Antibody contacts at a mixed hydrophobic and polar site on ClpS

A binder that covers a mixed surface must bury hydrophobic side chains while replacing the hydrogen bonds that nearby polar groups make with water. The ATP-dependent Clp protease adapter protein ClpS from Actinomycetota poses this problem where helices bearing methionine, leucine and valine meet an acidic loop. The binder considered here is an antibody Fv. All structures and binding outcomes that follow come from computation rather than experiment.

Target sequence: MQATFAHATAPTLSSAPGTQTPPREITERKQSQEPPWKVILHNDDFTPMEHVVTVLRKVIPRMGVKRAMTIMLEAHTKGKAVVVKCHKELAELYQESLNNEGLISTIEPD

Starting design: VH: QVQLQQSGPGLVKPSQTLSLTCGISGDSDPFSGKLWNWLRQSPSRGLEWLGRTFYVLEWLNDYAVSMKSRITINPDTSRNQFSLQLNSVTPEDTAVYYCARSPNPGFGGGKPEDAVWGRGTLVTVSS VL: QSVLTQPPSASGTPGQRVTISCSGSSSNIGKYRVNWYQQVPGKPPKLLIYYNNKRPSGVSDRFSGSKSGTSASLAISGLQSEDEADYYCEAKDDSTNDSVFGGGTKLTVL

Numbering runs sequentially along each chain. Antibody residues carry the prefix VH or VL, and unprefixed residues belong to ClpS. Initially, VH F107 in CDR-H3 nestles among L41, N43, D44, T47, M49, V52, M72, A75 and H76. CDR-H2 covers M49, E50, M69 and L73, while VL R33 forms a salt bridge with D45.

Predicted binding by the VH P105K/G108L/G109L variant falls far below that of the starting design. In the original CDR-H3, VH P105 and VH G109 graze D45, and VH G108 shares a backbone hydrogen bond with T47. The variant has no reliable pose. Larger side chains may crowd or reshape the loop, although no single replacement can be blamed.

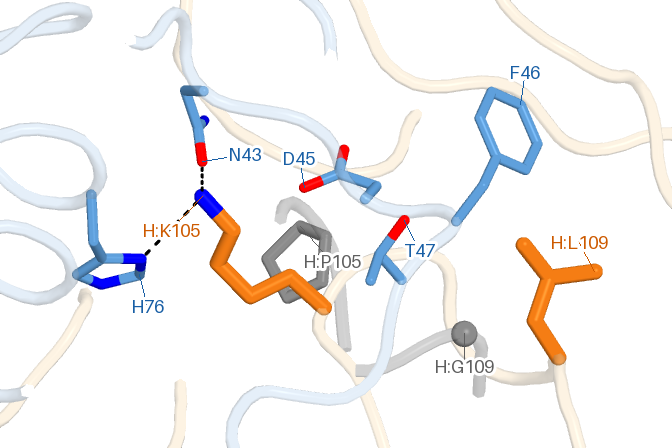
VH P105K and VH G109L near N43, D45, F46, T47 and H76, with old side chains gray, new ones orange and target residues blue. Each close-up shows one of several predicted models, with close polar atoms joined by dashes; a bond that most other predictions lack is treated as absent in the text.

Were the starting design to take on VL K31D/R33K/D93E, the predicted result would be improved binding. In CDR-L1, VL D31 lies against K78, whereas the former lysine hydrogen-bonded to the G79 backbone. VL K33 gives up the arginine's salt bridge with D45 and only brushes T77 and K78. Position VL 93 in CDR-L3 makes no lasting contact either way. The pose shifts, bringing VH F54 onto M69 and M72. Less positive charge near K78 may help, but the replacements are not separated. All three are carried forward.

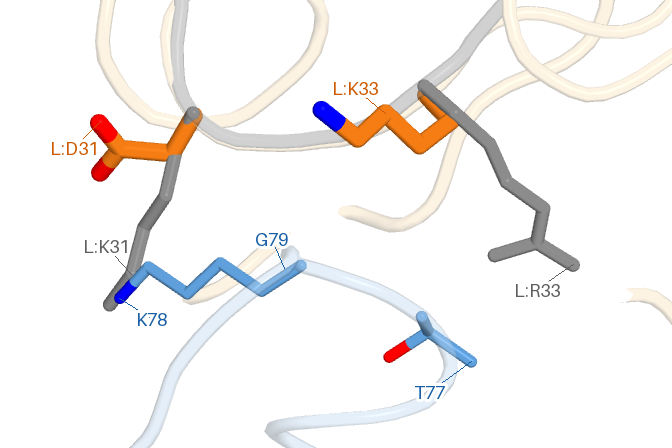
VL R33K and VL K31D beside T77, K78 and G79, with the old binder superimposed on the new pose.

The VH N104Q variant is expected to bind more weakly than the best design so far. The CDR-H3 asparagine hydrogen-bonds to H76, whereas glutamine only skims M49 and H76. The extra methylene probably moves the amide out of position.

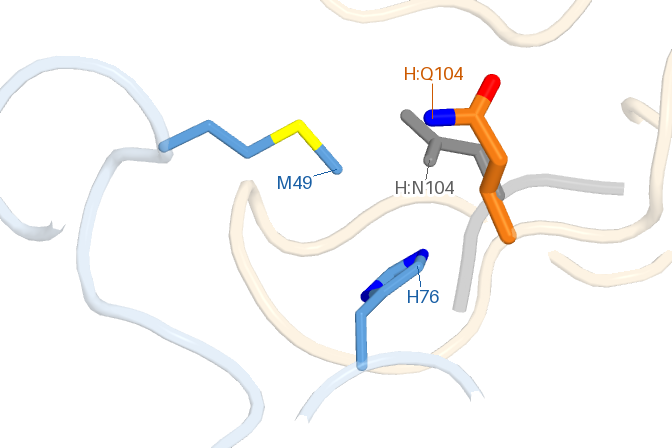
VH N104Q beside M49 and H76.

Modelled binding by the VH L57G/N104T/F107L variant trails that of the best design so far. Glycine removes the packing of VH L57 in CDR-H2 against E50, V53 and V65, and threonine loses the hydrogen bond to H76. VH L107 still reaches L41, V52 and A75, but no longer M49, M72 or H76. The pose shifts, and new hydrogen bonds from CDR-H1 to E50 apparently cannot offset the combined losses.

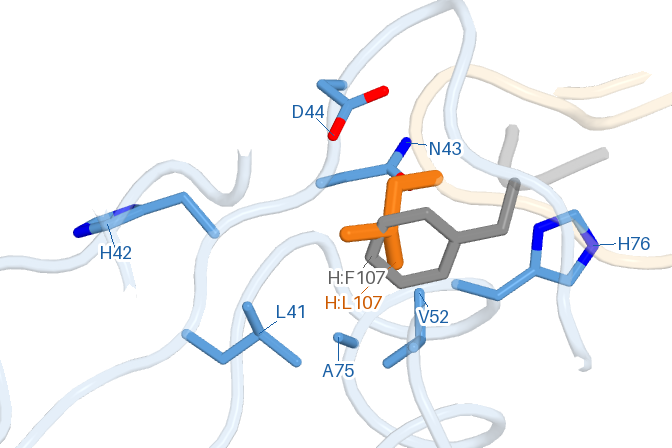
VH F107L among L41, H42, N43, D44, V52, A75 and H76.

With VH P112V, the computed result is better binding than that of the best design so far. Neither residue at this CDR-H3 position makes steady contact with ClpS, so the effect is presumably indirect, perhaps through releasing proline's backbone constraint. VH L35 gains packing on L73, VH V56 on M69 and VH P105 on H76, although CDR-H3 loses backbone hydrogen bonds to N43 and H76. This replacement is carried forward.

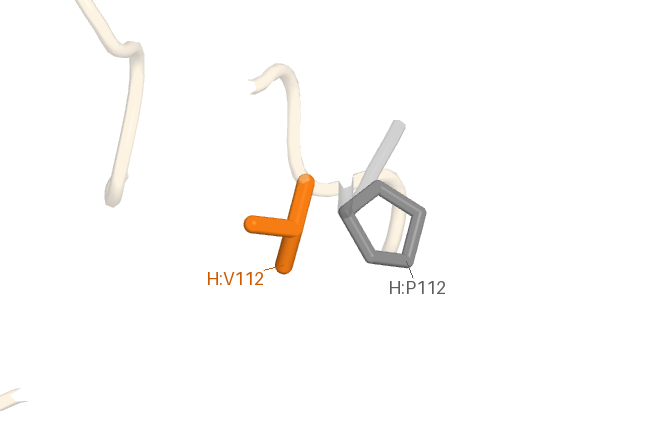
VH P112V, with no target residue close enough to be drawn.

The VH P103D variant is predicted to bind far more weakly than the best design so far. The proline makes only glancing contact with H76, yet the variant yields no dependable pose. The contacts do not explain this, though the ring may shape CDR-H3, or a charge may be poorly tolerated here.

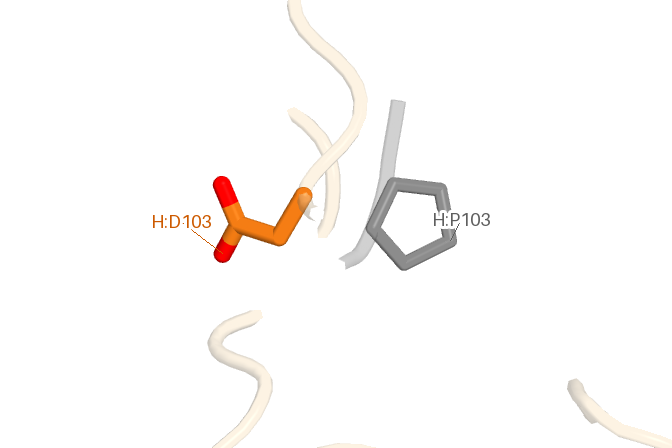
VH P103D superimposed on the earlier pose, with no target residue close enough to be drawn.

Expected binding by the VH L35Y/L60Y/F107H variant lies far below that of the best design so far. Beforehand, VH L35 in CDR-H1 rests on L73, VH L60 in CDR-H2 on K66 and M69, and VH F107 in its largely hydrophobic pocket. Afterwards no pose is well defined. Polar rings may suit these surfaces poorly, but their separate effects are unknown.

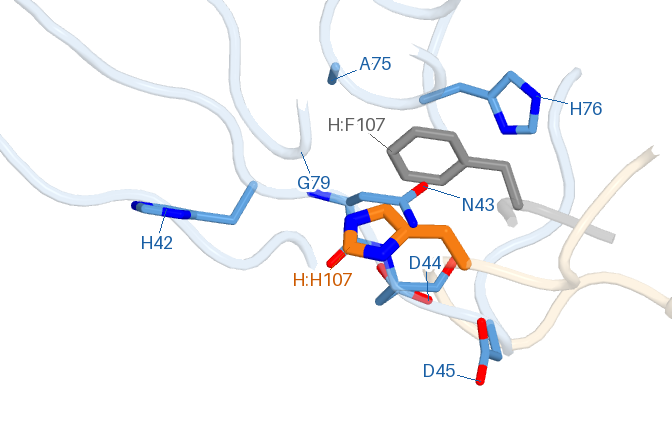
VH F107H superimposed on the earlier pose, near H42, N43, D44, D45, A75, H76 and G79.

Were the best design so far to acquire VH F107M and VL D31E/Y32E, a large loss of binding would be predicted. The variant cannot be placed with confidence. Methionine trades the rigid ring in the pocket for a flexible chain, and VL E31 lengthens the acid beside K78. VL Y32 hydrogen-bonds to E74 and packs against T77 and K78, so a glutamate there could both lose packing and repel E74.

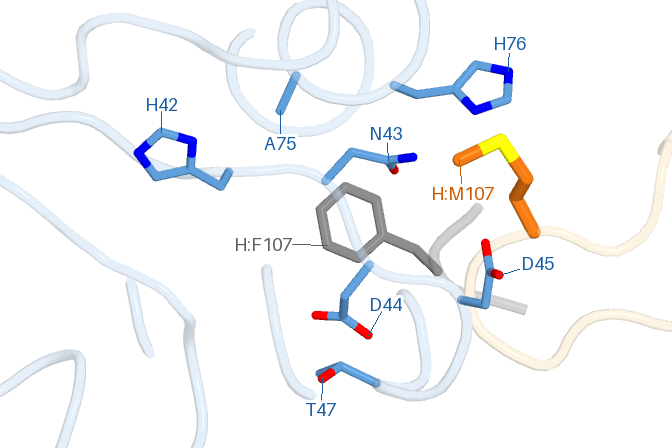
VH F107M superimposed on the earlier pose, near H42, N43, D44, D45, T47, A75 and H76.

The VH F54V/L57F/L60F variant is expected to bind on par with the best design so far, and is not retained. VH V54 keeps M69 but loses M49, M72 and L73. VH F57 covers E50 and V53 as leucine does, and VH F60 adds V65 to K66 and M69. CDR-H2 seems to tolerate this redistribution of hydrophobic bulk, although gains may be masking losses.

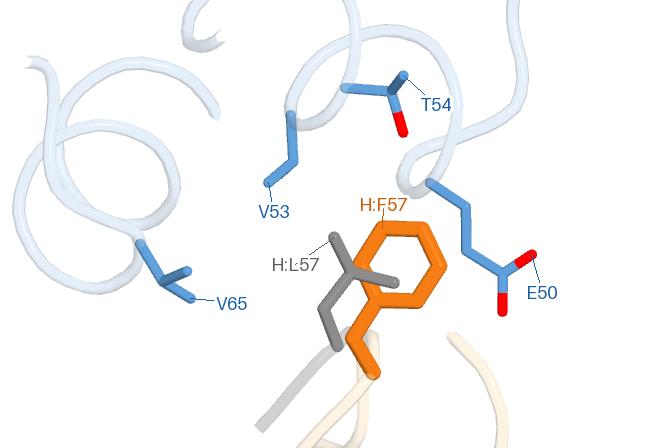
VH L57F beside E50, V53, T54 and V65.

Computed binding by the VH D29N variant falls short of that of the best design so far. Neither residue at this CDR-H1 position holds a contact with ClpS. The variant even gains a backbone hydrogen bond from VH G108 to T47 and a salt bridge from VL D31 to K78, so the contacts leave the result unexplained.

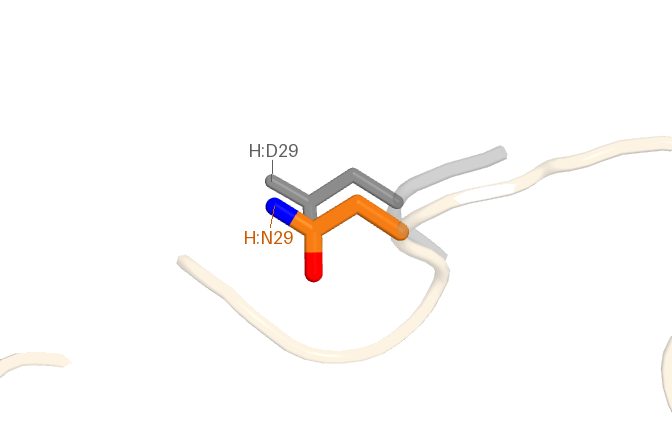
VH D29N, with no target residue close enough to be drawn.

Introducing VH G106S and VL D31E/Y51F is predicted to weaken binding relative to the best design so far. VH S106 hydrogen-bonds to H76, which glycine only grazes, and VL E31 forms a salt bridge with K78. However, VL F51 merely packs on H76, lacking the hydroxyl through which tyrosine bonds to N43 and the H76 backbone. VH F107 also loses its backbone bonds to D44 and M49. These losses plausibly outweigh the gains.

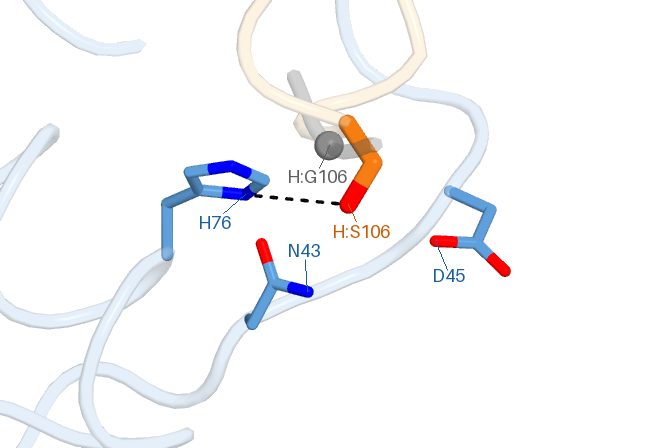
VH G106S near N43, D45 and H76, with the old binder superimposed on the new pose.

The VH N104D variant is expected to bind less well than the best design so far. In the current pose the asparagine only lightly touches M49 and H76, and aspartate retains just the touch on H76. Since glutamine also fares worse, both the length and the neutral amide of asparagine may matter.

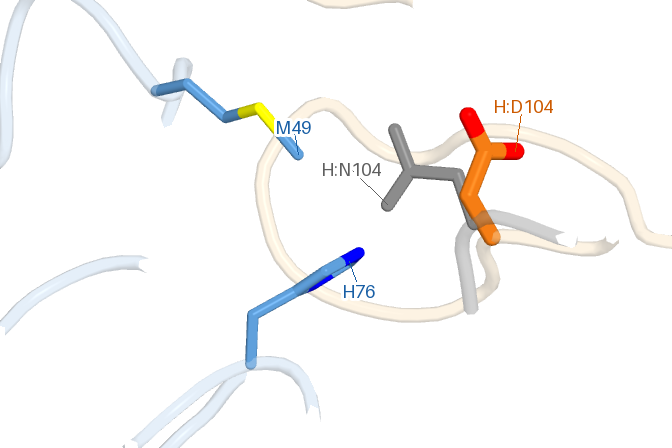
VH N104D beside M49 and H76.

Predicted binding by the VH L60Y/P105Q/G108H variant is below that of the best design so far. VH Y60 keeps M69 but loses K66, and VH Q105 loosens the proline's packing on H76. VH H108 gains a backbone hydrogen bond with T47. The pose shifts, pulling VH L35 off L73 and VH F54 off M49 and M72, so lost hydrophobic contact may again outweigh new hydrogen bonds.

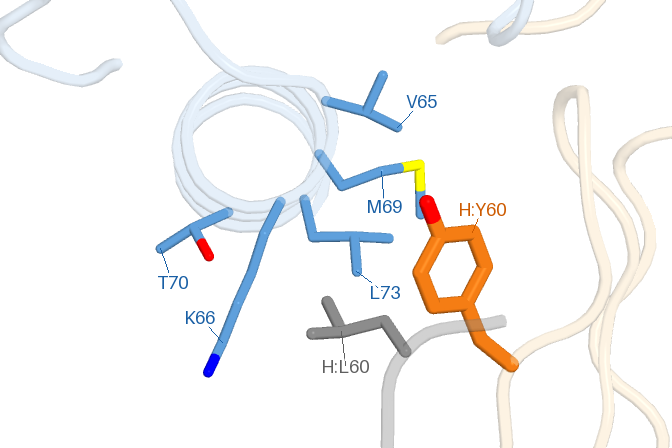
VH L60Y beside V65, K66, M69, T70 and L73.

Were the best design so far to take on VH F107V, the modelled result would be a large loss of binding. Valine keeps none of the phenylalanine's packing or backbone hydrogen bonds, and the shifted pose also costs contacts of VH L35 and VH F54. The short, branched side chain probably cannot fill the pocket. This single replacement isolates the importance of VH F107.

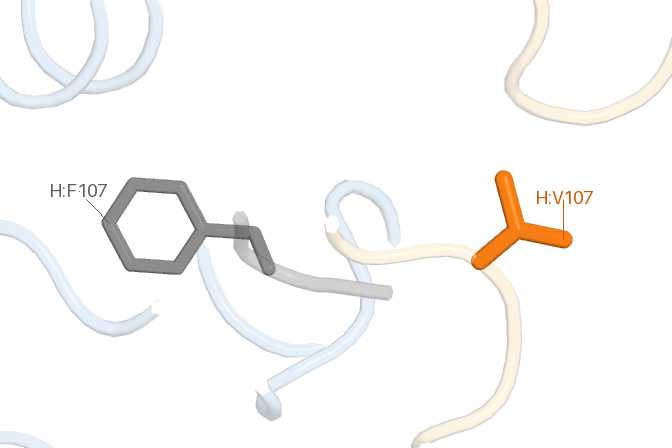
VH F107V with the old binder superimposed on the new pose and no target residue close enough to be drawn.

The best design overall combines VH P112V with VL K31D/R33K/D93E. It is predicted to bind far better than the starting design, with moderate confidence in its interface.

Final design: VH: QVQLQQSGPGLVKPSQTLSLTCGISGDSDPFSGKLWNWLRQSPSRGLEWLGRTFYVLEWLNDYAVSMKSRITINPDTSRNQFSLQLNSVTPEDTAVYYCARSPNPGFGGGKVEDAVWGRGTLVTVSS VL: QSVLTQPPSASGTPGQRVTISCSGSSSNIGDYKVNWYQQVPGKPPKLLIYYNNKRPSGVSDRFSGSKSGTSASLAISGLQSEDEADYYCEAKEDSTNDSVFGGGTKLTVL

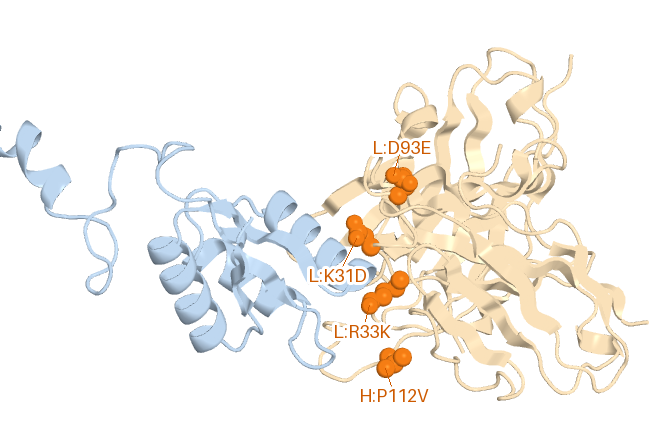
The final complex, with ClpS pale blue, the antibody pale orange and side chains that differ from the start as orange spheres.

At this site, the predictions favor phenylalanine at VH 107, set among L41, M49, V52, M72, A75 and H76 and bonded through its backbone to D44 and M49. Every design replacing it fares worse, although only valine is tested alone. Around it, they favor hydrophobic side chains at VH 35, 54, 56, 57 and 60 over M49, V53, M69 and L73, with some latitude in size in CDR-H2. At the polar rim, the favored design places VL Y51 against N43 and H76, VL Y32 and VL K92 against E74, and VL D31 and VL D94 beside K78.

Within CDR-H3, the predictions favor keeping VH P103 and VH N104, with valine rather than proline at VH 112. VH D29 is also preferred over asparagine despite making no steady contact. More tentatively, they disfavor enlarging the glycines around VH F107, or gaining a hydrogen bond or salt bridge at the expense of established packing.